Scientist: The target is an ATPase from Caulobacterales.

Target sequence: MRQSDQPERATYATTVQRKSEREVTVSRTFEGPVRAVFDAWTRPELFKLWWAPKSMGAVLSGCEIDARTGGGYRITFGAGAESATFFGKYLEVTPPSRLVWTNEESADGPVTTVTFEDRGAQTLLVLSELHPAEPPAEAVEGMQVMMSEQFAQLDDLLASLPEPT

Starting minibinder: LSEKYKSNQELFEAIIRLNKTRDRKELEEADKIITEAIKHADPYSIFWQFLHVAQYAVRKTLKELQ

Folding the sequences together gives this model.
């Protein structure tokens, strides 16, 4: 089977690996400069367009992001009594290359690091989730499924943005 | 919905399909599957968060069917 017959737009794999006993990483290359990808993660008007997997039938109804070291975030899915809200704070924001955040609903929650490596017209993104204890095996597989969809949606968002001048 | 799925990919695909049905009995089963998955997920991880989002969608549909 010849790989050179792929569709015109490159198809990038989302790779999930257990890096260590407590750390799971997700990596993927995106078409776009590093600032565009970083902005999609840090600007609430962009983040809300791609984060919620569409297959789940959920939409972000609230998206507050103050992407600076010591800033906070608050993300809400749905409305009413059954809504789900997640919040935390940024331990580090280093534009355009690095984010670190926590979930403040738990004192011992995971710490997430996202790095954005400049590859010219492309960006290599690595997300690392450091867990307080060894995550169950299904967490790795679940991240593979969910983040593959999320990242395909991010591809679509990036392709829809005007090119910078 | 203990061991009938060969992988978590199959489990998630099943959850997604069940989340789209409007059959009350199937939705109640989906809620049970998601509830059990939440118990075994690492709390507050990205995976755990999206299990809650899936559960929200199922429970919203169940309320609409009442």
């Amino acid at each position: 089977m010849r790989q050179s017959d792929q569709p015109e737009r490159a198809t990038y794999a989302t790779t999930v690996q257990r890096k260590s006993e407590r750390e799971v990483t997700v990596s993927r290359t995106f078409e776009g400069p590093v600032r565009a990808v970083f902005d999609a993660w840090t600007r609430p008007e962009l983040f809300k367009l791609w984060w919620a997997p569409k297959s789940m039938g959920a939409v972000l109804s609230g998206c507050e992001i103050d992407a600076r070291t010591g800033g906070g975030y608050r993300i809400t899915f749905g409305a009413g009594a059954e809504s789900a809200t997640f919040f935390g704070k940024y331990l580090e924001v280093t534009p355009p290359s690095r984010l670190v955040w926590t979930n403040e609903e738990s004192a011992d929650g995971p710490v997430t690091t996202v790095t954005f490596e400049d590859r010219g017209a492309q960006t290599l993104l690595v997300l690392s989730e450091l867990h307080p204890a060894e995550p169950p095996a299904e967490a790795v597989e679940g991240m593979q499924v969910m983040m593959s969809e999320q990242f395909a949606q991010l591809d679509d968002l990036l392709a829809s943005l005007p090119e910078p001048t | 919905l203990s061991e009938k799925y060969k992988s978590n990919q199959e489990l998630f695909e099943a959850i997604i399909r069940l989340n789209k049905t409007r059959d009350r009995k199937e939705l109640e089963e989906a809620d049970k599957i998601i509830t059990e998955a939440i118990k075994h997920a690492d709390p507050y991880s990205i995976f755990w968060q999206f299990l809650h989002v899936a559960q929200y969608a199922v429970r919203k549909t169940l309320k609409e069917l009442q």

All structures and changes in binding here are predictions, not measurements.

What does the binder swap His40→Asn do in the first round?

Colleague: It is predicted to be tolerated, and the starting design remains the reference. Either side chain, on helix 2, only grazes the target's Pro136 and Glu138.

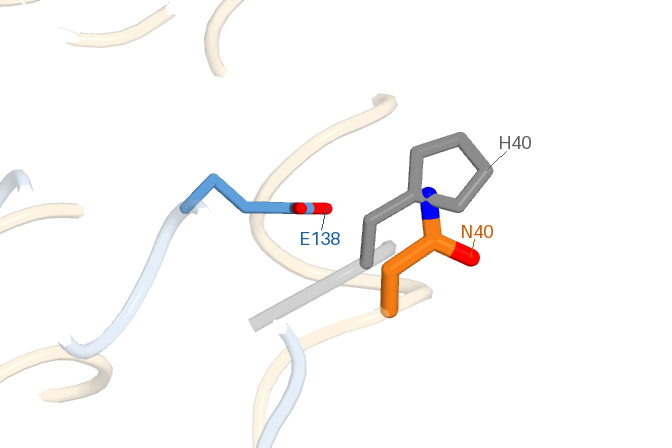
His40→Asn beside target Glu138, with the old side chain gray, the new one orange and the target blue. These views use one predicted model apiece and draw its polar contacts as dashes; the text goes by what most predictions agree on, which may be fewer bonds.

Scientist: What about His40→Phe + Ile46→Arg + Gln49→Asn?

Colleague: Predicted affinity falls sharply, and no reliable complex emerges. In the reference, helix 3 sets Ile46 against the target's Leu127 and Glu129, and Gln49 against its Phe86. Arginine may fit poorly in that partly greasy spot, but the three swaps can't be separated.

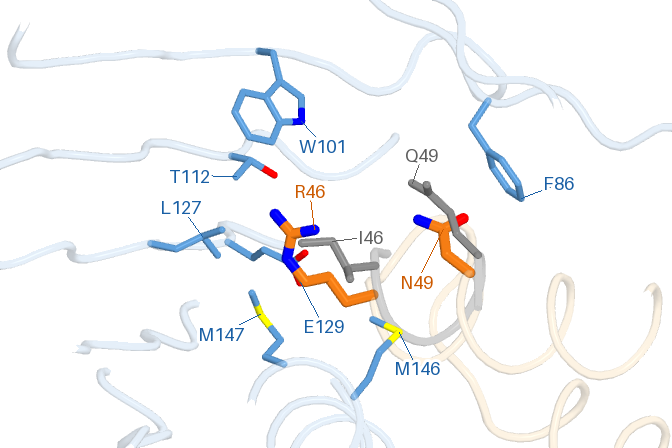
Ile46→Arg and Gln49→Asn, with target Phe86, Leu127 and Glu129.

Scientist: And Phe50→Tyr, on helix 3?

Colleague: Predicted affinity holds level, so the reference stands. The ring keeps the target's Met146 but loses its Pro53 and Gln150. Binder Ile46 gains target Met143 and Met147, which may compensate.

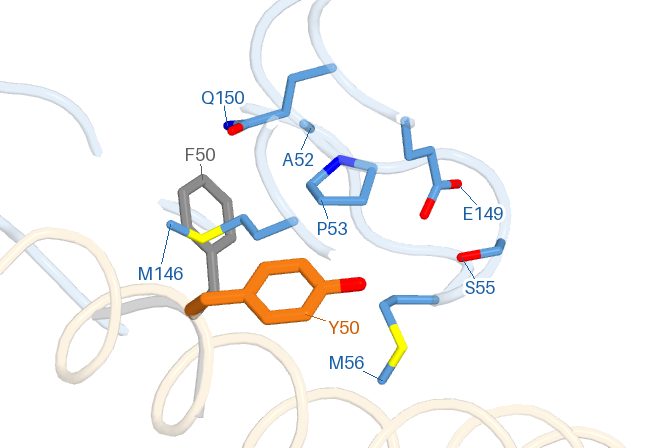
Phe50→Tyr among target Pro53, Met146 and Gln150.

Scientist: How does Phe50→Val compare?

Colleague: It is computed to be unfavorable, leaving the binder's placement uncertain. A short, branched side chain probably can't fill the space that either aromatic ring occupies against target Met146.

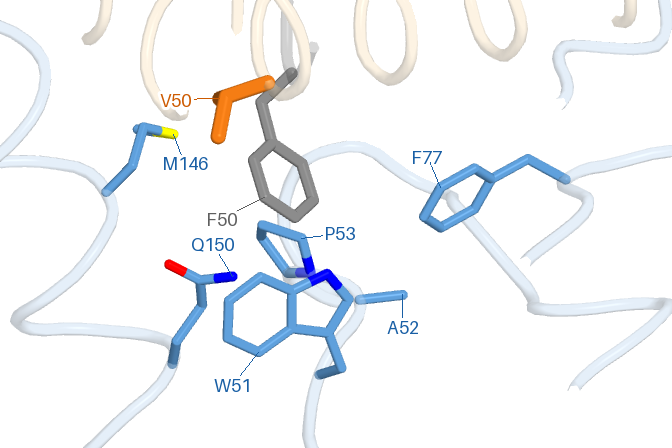
Phe50→Val, with target Pro53, Phe77, Met146 and Gln150.

Scientist: What comes of Asn19→Phe + Tyr44→Ser + Gln49→His?

Colleague: The set is predicted to be tolerated, but isn't kept. Phe19 packs against target Met56 instead of hydrogen-bonding to its backbone. In the binder's loop, Ser44 trades some packing for hydrogen bonds to target Glu105 and Ser106, and His49 also bonds to that glutamate. Gains and losses may cancel.

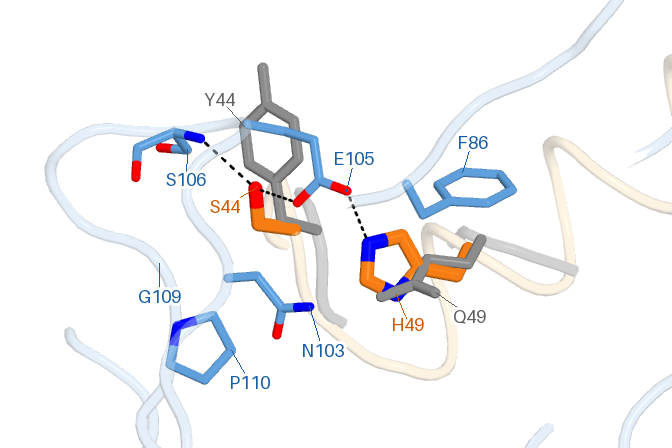
Tyr44→Ser and Gln49→His near target Phe86, Asn103, Glu105 and Ser106.

Scientist: And Asn8→Asp + Ile46→Val + Phe47→Ile?

Colleague: That variant is less likely to bind, by the model, and has no dependable docked structure. Asp8 puts a negative charge where asparagine meets the target's Glu138 and Glu141, while the other swaps shrink hydrophobic side chains at the interface. Repulsion or lost packing could be responsible.

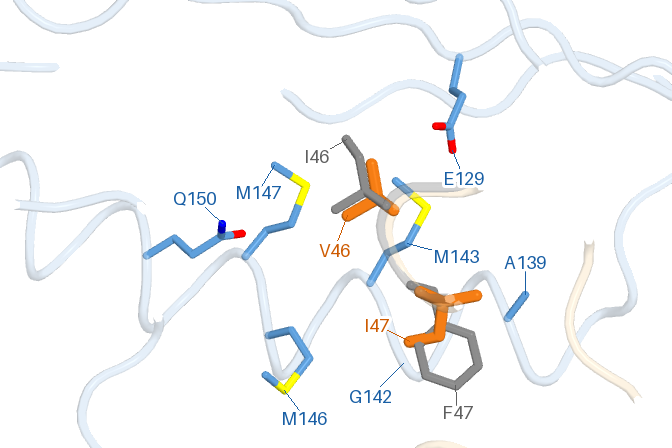
Ile46→Val and Phe47→Ile, with target Glu129, Ala139 and Gly142.

Scientist: What does Gln9→Gly do in helix 1?

Colleague: Predicted affinity is about the same, and glutamine stays. It has no consistent target contact to lose, and glycine merely brushes target Glu141.

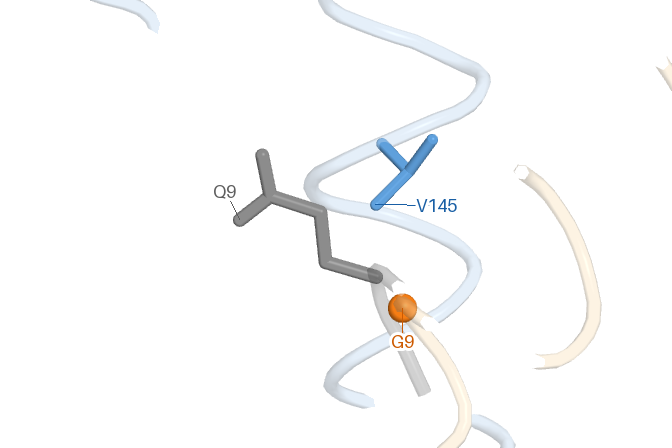
Gln9→Gly, with target Val145.

Scientist: Further along that helix, Ile16→Tyr?

Colleague: The swap is computed to be neutral and is left behind. The larger ring rests on target Ser55, which isoleucine hardly reaches, but binder Asn8 and Phe12 lose packing with target Glu138 and Val145, respectively.

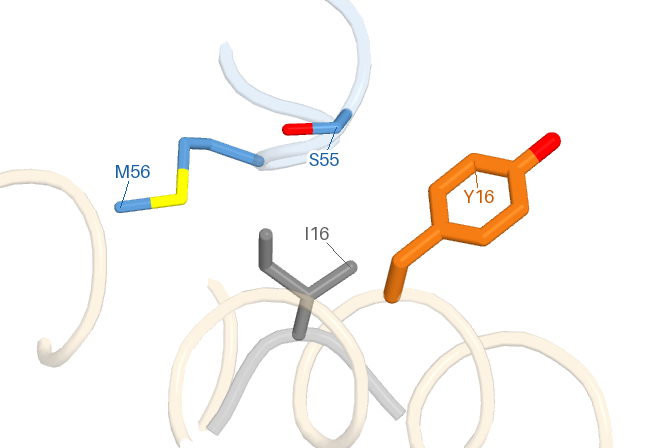
Ile16→Tyr beside target Ser55 and Met56.

Scientist: How about Phe47→Tyr?

Colleague: Predicted affinity rises greatly, making this the reference. Both rings lie against Glu138, Ala139 and Gly142 on a target helix. Binder Val53 gains target Pro53, and binder Asn8 shifts its packing from target Glu138 to Gly142. The added hydroxyl plausibly suits the acidic surroundings, though these small contact changes don't explain so large a gain.

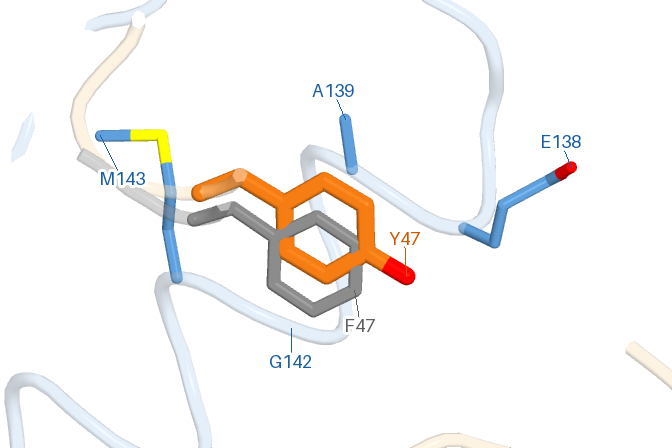
Phe47→Tyr, with target Glu138, Ala139 and Gly142.

Scientist: With Tyr47 in place, what does Asn8→Ile do?

Colleague: The binder is about as likely to bind, by the model, so Asn8 stays. Isoleucine gives up side-chain hydrogen bonds to target Glu138 and Glu141, but keeps its backbone bond to the latter and its packing. Those side-chain bonds seem dispensable.

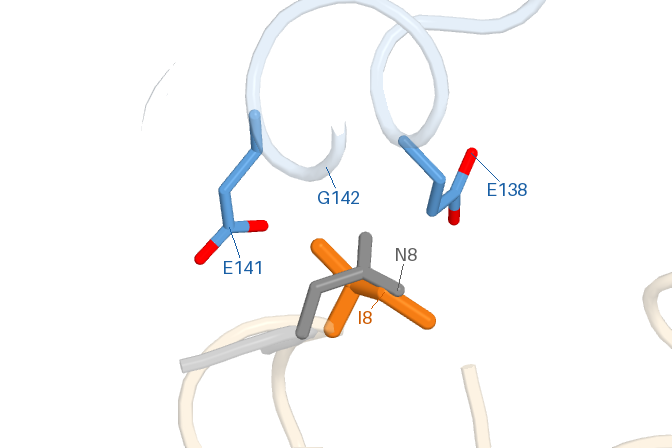
Asn8→Ile near target Glu138, Glu141 and Gly142.

Scientist: And Ser45→Lys + Ile46→Val + Tyr47→Arg?

Colleague: Together they are predicted to be severely damaging, with no trustworthy pose to inspect. They remove the ring lying on the target helix, shorten the side chain touching target Leu127 and Met143, and add two long, charged residues. Any of these could contribute.

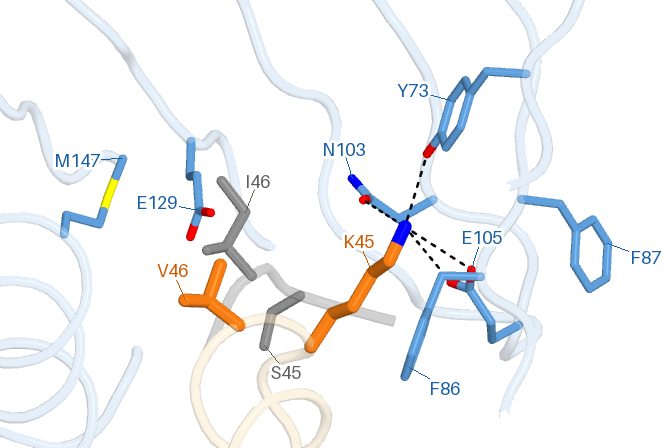
Ser45→Lys and Ile46→Val, with target Asn103, Glu105 and Glu129.

Scientist: What happens with Phe12→Lys, on helix 1?

Colleague: It is computed to be strongly favorable and joins the reference. Phenylalanine touches the target's Met56, Val145 and Met146. Lysine keeps the first two and adds a salt bridge to target Glu149. Its hydrocarbon stem probably preserves enough packing while its charged tip reaches a partner the ring couldn't use.

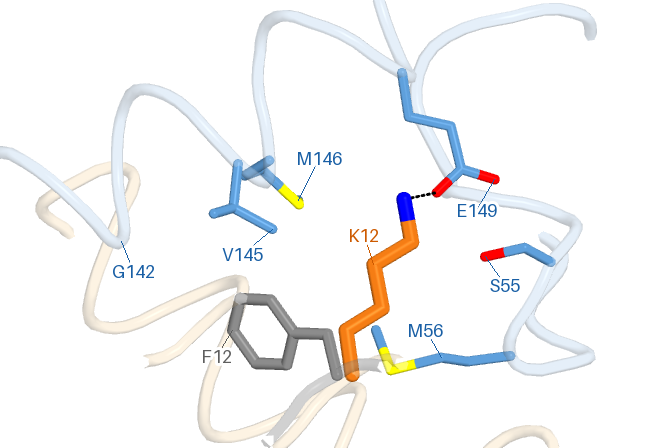
Phe12→Lys among target Met56, Val145, Met146 and Glu149.

Scientist: In the loop before helix 3, Asp42→Leu?

Colleague: Predicted affinity falls steeply. Leucine packs against the target's His131, Pro135 and Pro136 but loses aspartate's hydrogen bond to that histidine, and neighboring binder residues shift their contacts. A small polar residue may be needed to seat this loop.

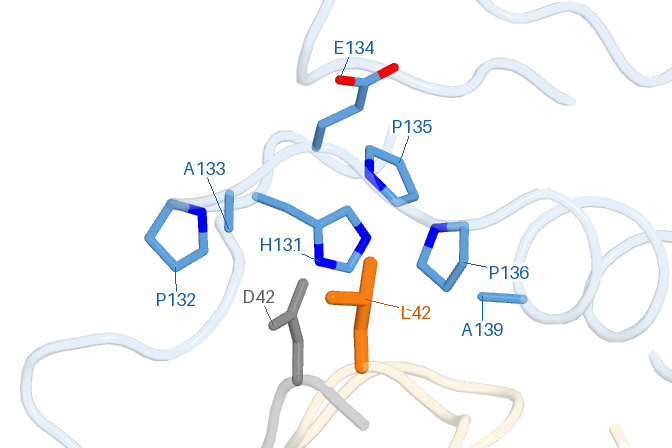
Asp42→Leu, with target His131, Pro135 and Pro136.

Scientist: What about Asp42→Thr + Pro43→Leu + Tyr44→Lys?

Colleague: This round is predicted to be tolerated, without displacing the reference. Thr42 keeps the hydrogen bond to target His131, suggesting that polarity matters more than charge there. Leu43 makes only glancing contact, while Lys44 forms a salt bridge with target Glu105, for no net gain.

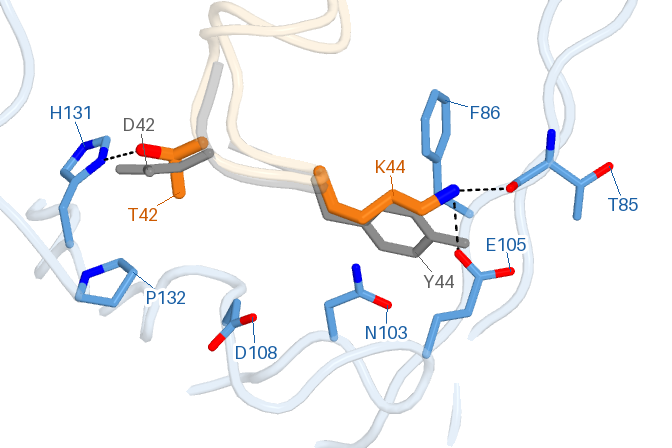
Asp42→Thr and Tyr44→Lys near target Phe86, Glu105 and His131.

Scientist: And Asn19→Met, on helix 1?

Colleague: Predicted affinity hardly moves, so the reference is unchanged. A hydrogen bond to the backbone of target Met56 gives way to packing on that residue, apparently an even trade.

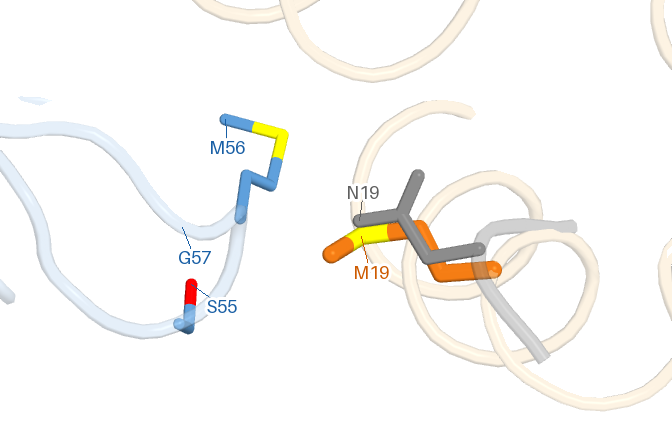
Asn19→Met beside target Ser55, Met56 and Gly57.

Scientist: How does Ile15→Val + Asn19→Met + Trp48→Leu fare?

Colleague: The combination is predicted to be advantageous and becomes the reference. Val15 and Met19 both touch target Met56, and Leu48 replaces tryptophan against target Phe86. The binder's loop also shifts, with Asp42 bonding to target Ser106 instead of His131. Since Met19 alone is neutral, the gain presumably involves one or both of the other swaps, but neither is isolated.

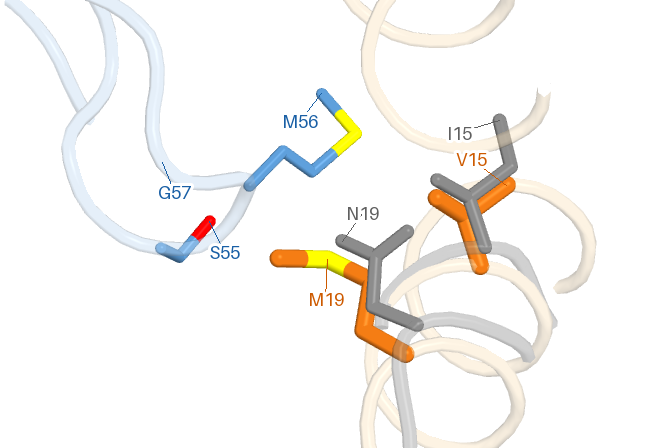
Ile15→Val and Asn19→Met, with target Ser55, Met56 and Gly57.

Scientist: Which design ranks highest overall?

Colleague: The one carrying Phe12→Lys + Ile15→Val + Asn19→Met + Phe47→Tyr + Trp48→Leu. By the model, it is far more likely to bind than the start, and its interface is confidently predicted.

Its sequence: LSEKYKSNQELKEAVIRLMKTRDRKELEEADKIITEAIKHADPYSIYLQFLHVAQYAVRKTLKELQ

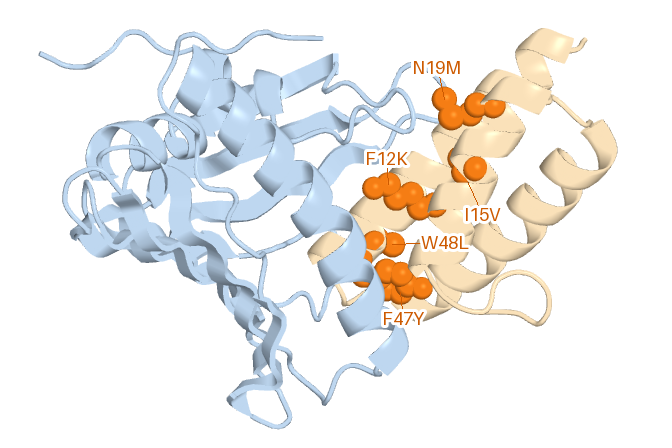
The final complex, with the target pale blue, the binder pale orange and side chains that differ from the start as orange spheres.

Scientist: So what does this target want from a binder?

Colleague: The predictions most clearly favor tyrosine at binder position 47, which hydrogen-bonds to target Glu138 in the final complex, and lysine at 12, paired with target Glu149. They also favor an aromatic ring at 50 against target Met146 and a small hydrogen-bonding residue at 42.

Binder Ile46, nestled against target Leu127 and nearby methionines, seems worth keeping, though it is only ever changed alongside other residues. Binder Val15, Met19 and Leu48 are favored as a group, covering target Met56 and Phe86. Binder positions 9, 16 and 44 look more forgiving.

The predictions argue against leucine at 42, valine at 50, and combinations that shrink the hydrophobic side chains at 46 and 47 or crowd long, positive ones into the start of helix 3.